Side-chain choices for a minibinder against holo-[acyl-carrier-protein] synthase

A valine on an accessible beta strand marks this site on bacterial holo-[acyl-carrier-protein] synthase, offering both a backbone to pair with and a hydrophobic side chain to lean against. The binder is a 71-residue miniprotein. All structures and binding outcomes here are computational estimates, and none has been measured.

Target sequence: MLQIHQGVDIVEVTRFKKVFQKNKDLASDVFTEKERAYCLSRKDPYIHFAGRFAAKEACLKALGMGLSTGIDHTLREIEVLASASGKPVLSVKGWAARTSKRQKINQLTVSISHSANYAVATVILVGNKN

Starting binder: MEKLYAEVEKDSKGDYRVIVYSEDPKNPEKVERTLSLDDDDEFLVGFSYGGRPRSATVKKKSGRVYVEILD

In the starting model, L44 and G46 on binder strand 4 form backbone hydrogen bonds with that valine, V92, and with target L90. Binder D15 and D41 form salt bridges with target K34 and K93, respectively, while binder strands 5 and 6 meet target N106, Q107 and T109. Each round edits the baseline, meaning the best design so far, and edited positions always belong to the binder.

1. Variant D41->Y is predicted to be strongly affinity-lowering. On strand 4, D41 pairs with target K93, whereas the tyrosine variant cannot be placed reliably on the target. Trading a compact carboxylate for a neutral ring plausibly removes an electrostatic anchor.

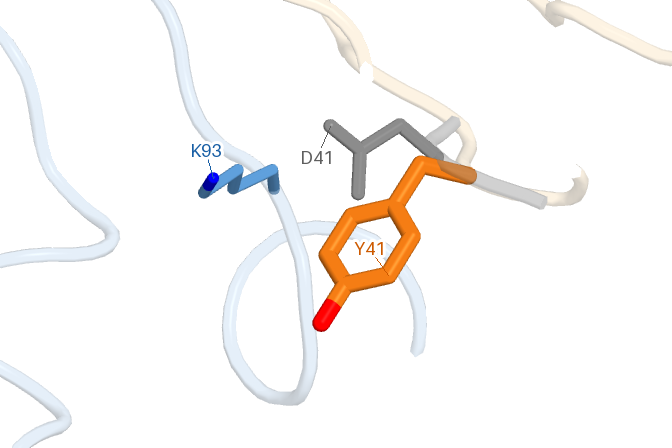
D41->Y overlaid on the earlier pose near target K93, with the old side chain gray, the new one orange and target residues blue. Only one of the repeated predictions is pictured each time, with dashes for its possible hydrogen bonds; some don't hold up in repeat predictions, and the text doesn't count them.

2. Introducing F43->V and P53->T increases predicted affinity, and both edits enter the baseline. Position 43 on strand 4 still rests against target K93, position 53 on strand 5 still meets target Q107 and T109, and binder V45 gains contact with target S91. Valine and threonine both suit beta strands, so better strand geometry may be responsible, but neither edit can be credited alone.

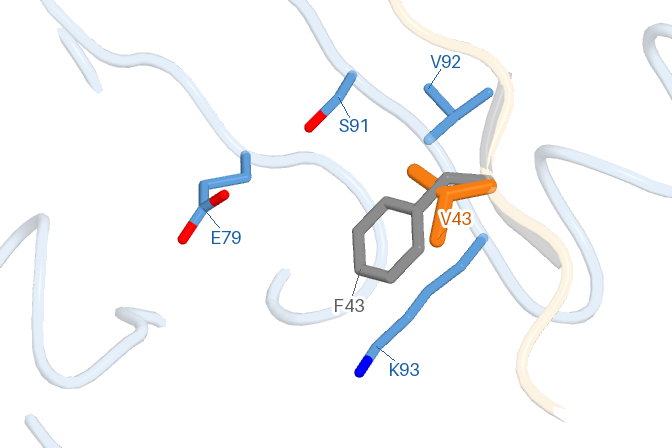
F43->V with target E79, S91, V92 and K93.

3. Consider S55->D: relative to the baseline, modelled affinity is sharply lowered. S55 on strand 5 hydrogen-bonds to the backbone of target N106, and with aspartate no dependable binding mode emerges. A likely reason is that serine can donate a hydrogen bond to a backbone carbonyl, which a carboxylate would repel.

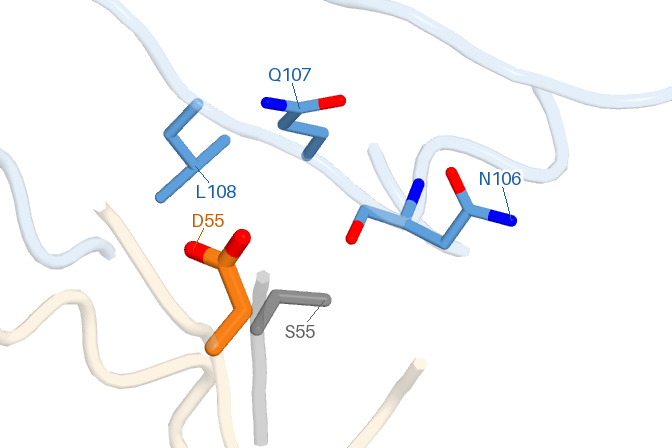
S55->D with target N106, Q107 and L108.

4. Given S36->E, the variant is expected to roughly equal the baseline, which stays in place. The loop serine hydrogen-bonds to target K34, while glutamate only grazes it despite the complementary charge. Among other shifts, binder D15 loses its salt bridge to that lysine and binder R33 gains a hydrogen bond to target S91. These particular lysine contacts seem replaceable.

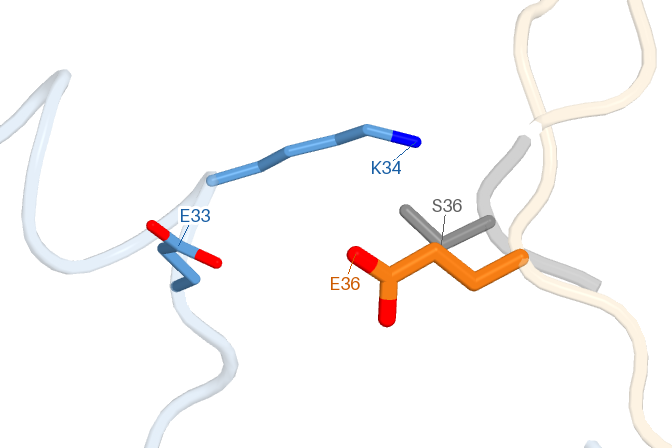
S36->E with target E33 and K34.

5. If the binder is given V43->A and L44->M, it is predicted to bind worse. On strand 4, A43 still touches target K93 and M44 keeps the backbone bond to target V92. The methionine side chain, however, leaves V92 for target S100 and I105 while retaining L108. A poorer hydrophobic fit or alanine's weaker strand preference could each contribute.

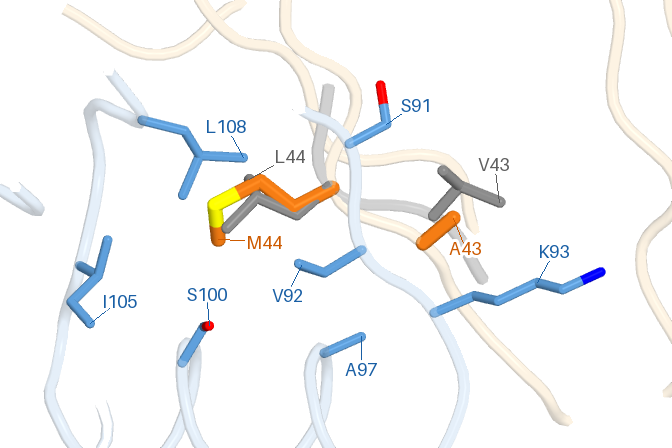
V43->A and L44->M with target V92, K93, S100, I105 and L108.

6. The variant with L70->P and D71->N is computed to be affinity-lowering. L70 on strand 6 lies against target N106, and the terminal D71 makes a backbone hydrogen bond with the same residue. Afterwards, P70 hardly reaches it and N71 has no stable partner. Proline may distort the end of the strand, though the two effects cannot be separated.

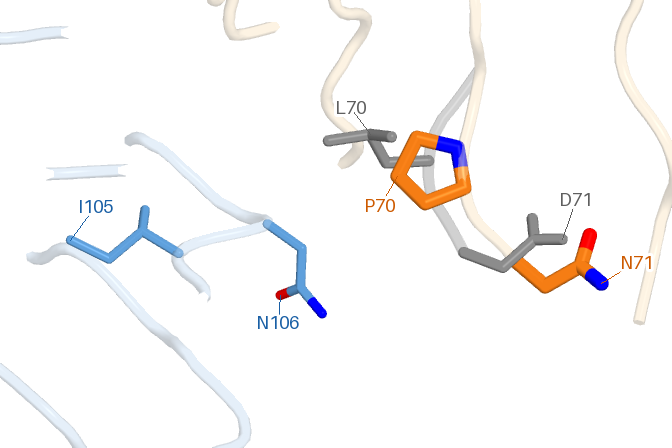
L70->P and D71->N with target I105 and N106.

7. Introducing D15->S and R54->V greatly decreases predicted affinity. Position 15 on strand 2 loses its salt bridge to target K34, and position 54 on strand 5 loses a marginal contact with target N106. The bridge from binder D41 to target K93 also disappears. Since round 4 sheds the D15 bridge at no apparent cost, that loss alone is an unlikely explanation.

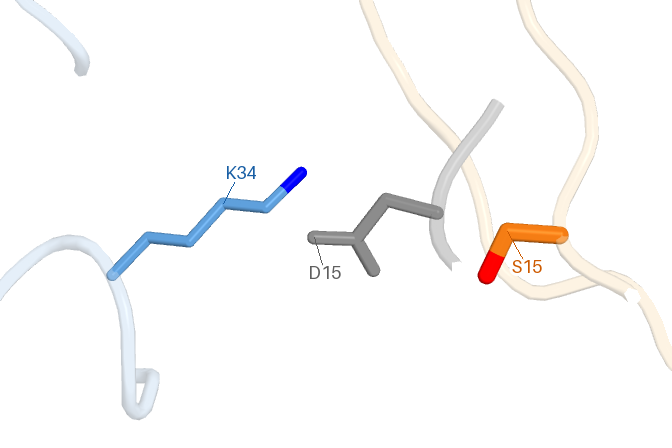
D15->S with target K34.

8. Consider L44->A: expected affinity drops far below the baseline. Leucine on strand 4 nestles against target V92 and L108, and the alanine variant yields no convincing complex. Alanine has the same backbone groups for strand pairing, which suggests that the pairing needs support from a buried side chain.

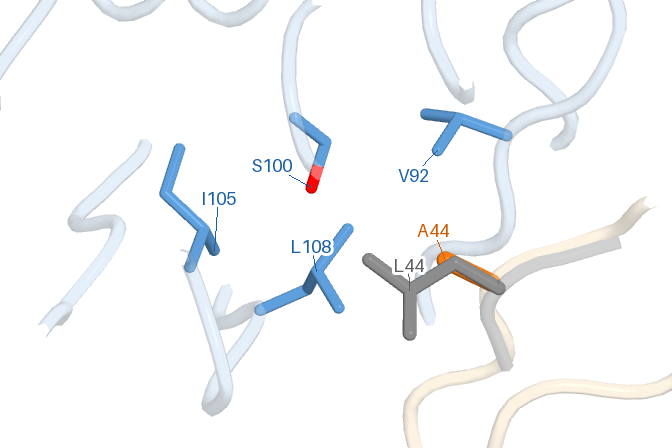
L44->A with target V92, S100, I105 and L108.

9. Given S36->P and G46->S, the variant is expected to fall far short of the baseline. The loop proline gives up the hydrogen bond to target K34. On strand 4, S46 keeps its pairing with target L90, adds hydrogen bonds to the backbones of target L90 and L108, and presses against the latter. Yet binder D15 and D41 both lose their salt bridges. Crowding where glycine sat, or a reshaped loop, may shift the binder.

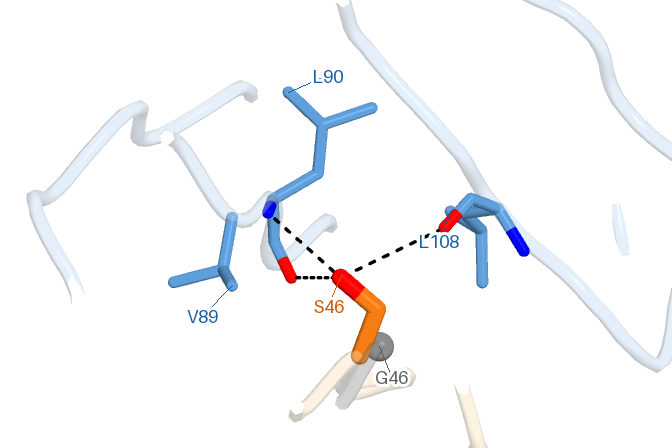
G46->S with target V89, L90 and L108.

10. If the binder is given D41->T, it is predicted to bind much worse. The salt bridge to target K93 goes, threonine finds no lasting contact, and binder V43 also comes away from that lysine. With a small and a large neutral replacement both faring badly, the negative charge looks like the important feature.

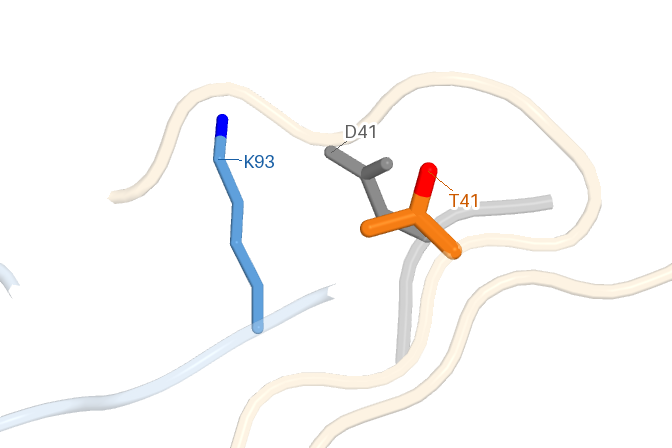
D41->T with target K93.

11. Variant L44->F is modelled as strongly affinity-lowering. Phenylalanine retains leucine's contacts with target V92 and L108 and extends to target A97, S100 and K101. Meanwhile, binder D15 and S36 lose their bonds to target K34. The ring may be too bulky to fit without displacing other parts of the interface, so touching more residues need not help.

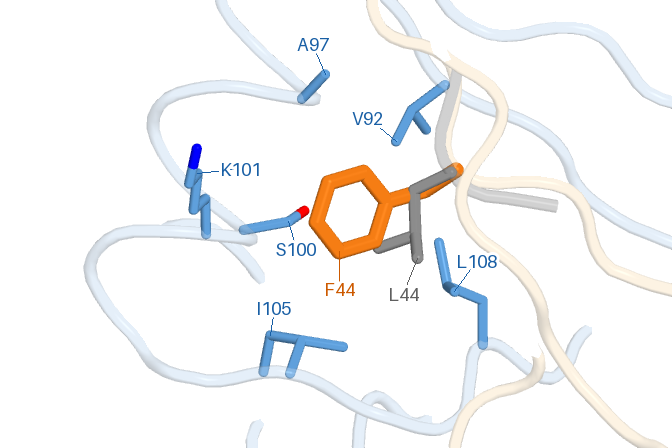
L44->F with target V92, A97, S100, K101, I105 and L108.

12. Introducing L44->S severely decreases computed affinity. Leucine's packing against target V92 and L108 gives way to a complex too uncertain to interpret. A small polar side chain presumably leaves this hydrophobic space unfilled, consistent with the alanine result.

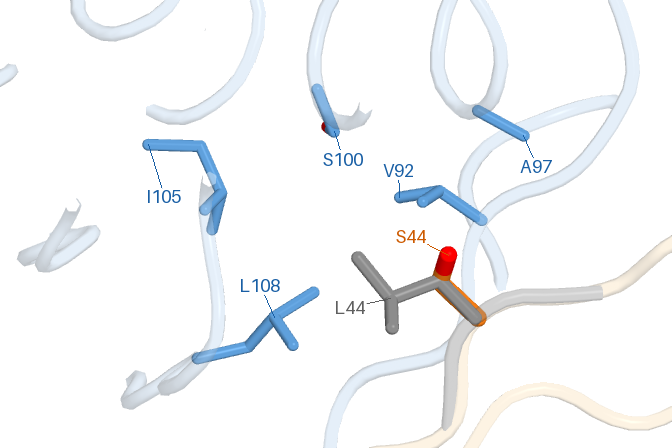
L44->S overlaid on the earlier pose, with target V92, A97, S100, I105 and L108.

13. Consider R33->F: predicted affinity is raised, and the edit joins the baseline. Arginine on strand 3 lies against target V89, while phenylalanine covers both V89 and L81. Binder L35 and F47 also gain contacts on this patch, although the D15 salt bridge and some packing elsewhere are lost. An aromatic ring probably suits these nonpolar residues better than a charged side chain does.

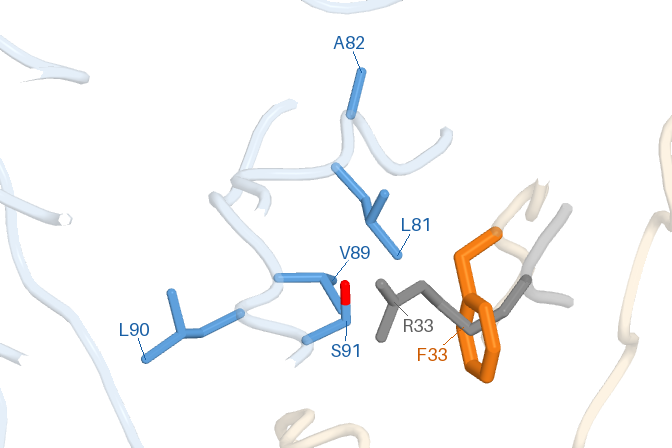
R33->F with target L81, A82, V89, L90 and S91.

14. Given D15->W, the variant is expected to fall short of the baseline. D15 now only brushes target K34, whereas tryptophan lies against target E33 and K34. Other packing appears too, but binder S36 and S55 lose hydrogen bonds and binder F47 leaves target V89. Accommodating the large ring on strand 2 may cost more than it returns.

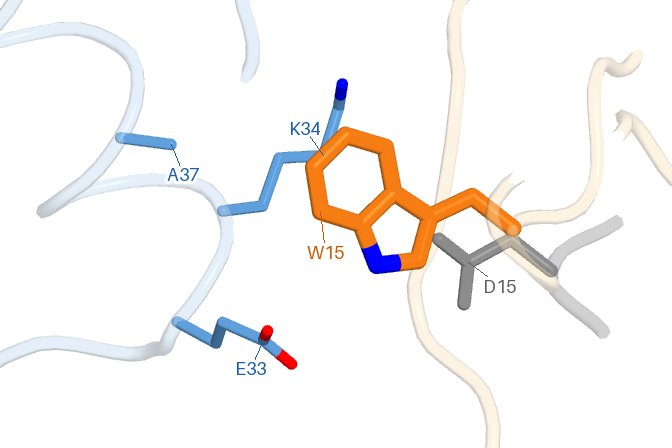
D15->W with target E33, K34 and A37.

15. If the binder is given V45->F, it is predicted to bind far worse. Valine on strand 4 only skims the target, while phenylalanine settles against target V89 and S91. Binder L35 and F47 lose their contacts with target L81 and V89, despite new polar bonds elsewhere. The ring may be competing with its own neighbors for the same surface.

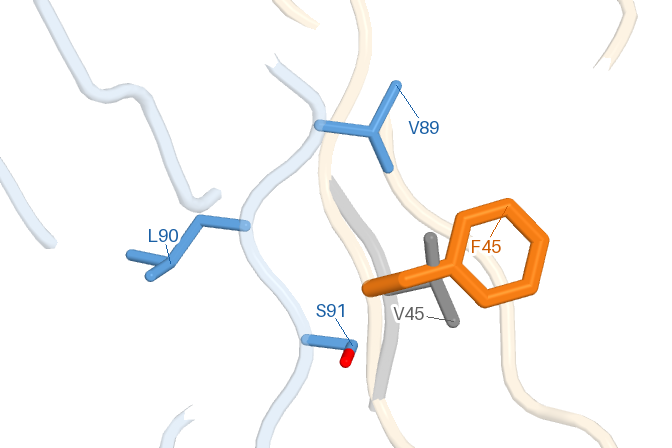
V45->F with target V89, L90 and S91.

16. Variant L35->P is predicted to be affinity-enhancing and becomes the baseline. The loop leucine rests on target L81, while proline makes only glancing contacts. Next door, binder S36 switches from target K34 to target E79, forming backbone and side-chain hydrogen bonds, and binder D15 regains its salt bridge. Binder F33 loses its packing against target L81 and V89. Proline may help indirectly, by holding the loop in a favorable shape.

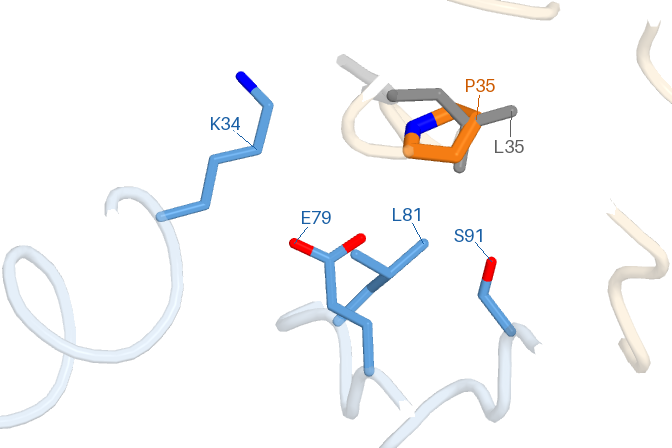
L35->P with target K34, E79, L81 and S91.

The best design overall carries R33->F, L35->P, F43->V and P53->T. It is predicted to bind far better than the start, and its interface is modelled with confidence.

Final binder: MEKLYAEVEKDSKGDYRVIVYSEDPKNPEKVEFTPSLDDDDEVLVGFSYGGRTRSATVKKKSGRVYVEILD

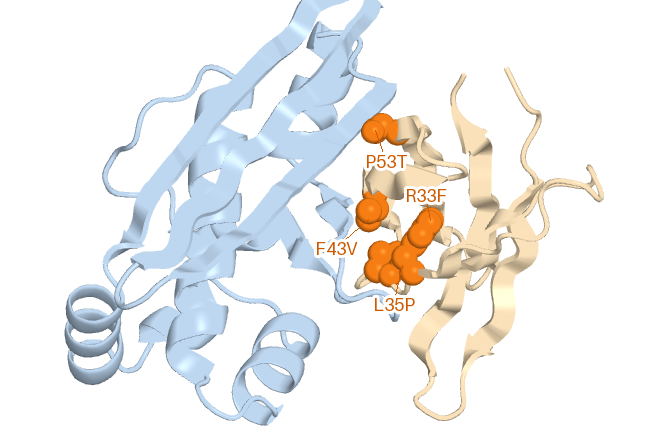
The whole final complex, with the target pale blue, the binder pale orange and side chains that differ from the start as orange spheres.

For this target, the predictions favor a binder strand that pairs with target L90 and V92 through G46 and L44. Leucine is the best side chain tried at 44, apparently matching the space beside target V92 and L108. They also favor an aspartate at binder 41 facing target K93, which binder D38 and V43 also engage in the final model. On the other flank, the preferred arrangement has binder S55 hydrogen-bonding to the backbone of target N106, binder L70 against that residue, and binder T53 against target Q107 and T109.

Within the binder, the strand-friendly V43 and T53 are favored as a pair, as is a proline at 35 with S36 facing target E79. Phenylalanine is preferred to arginine at 33, although its packing does not persist in the final model. The predictions argue against neutral replacements at 41, small or aromatic residues at 44, aspartate at 55, and bulky rings at 15 or 45, even when those rings add contacts.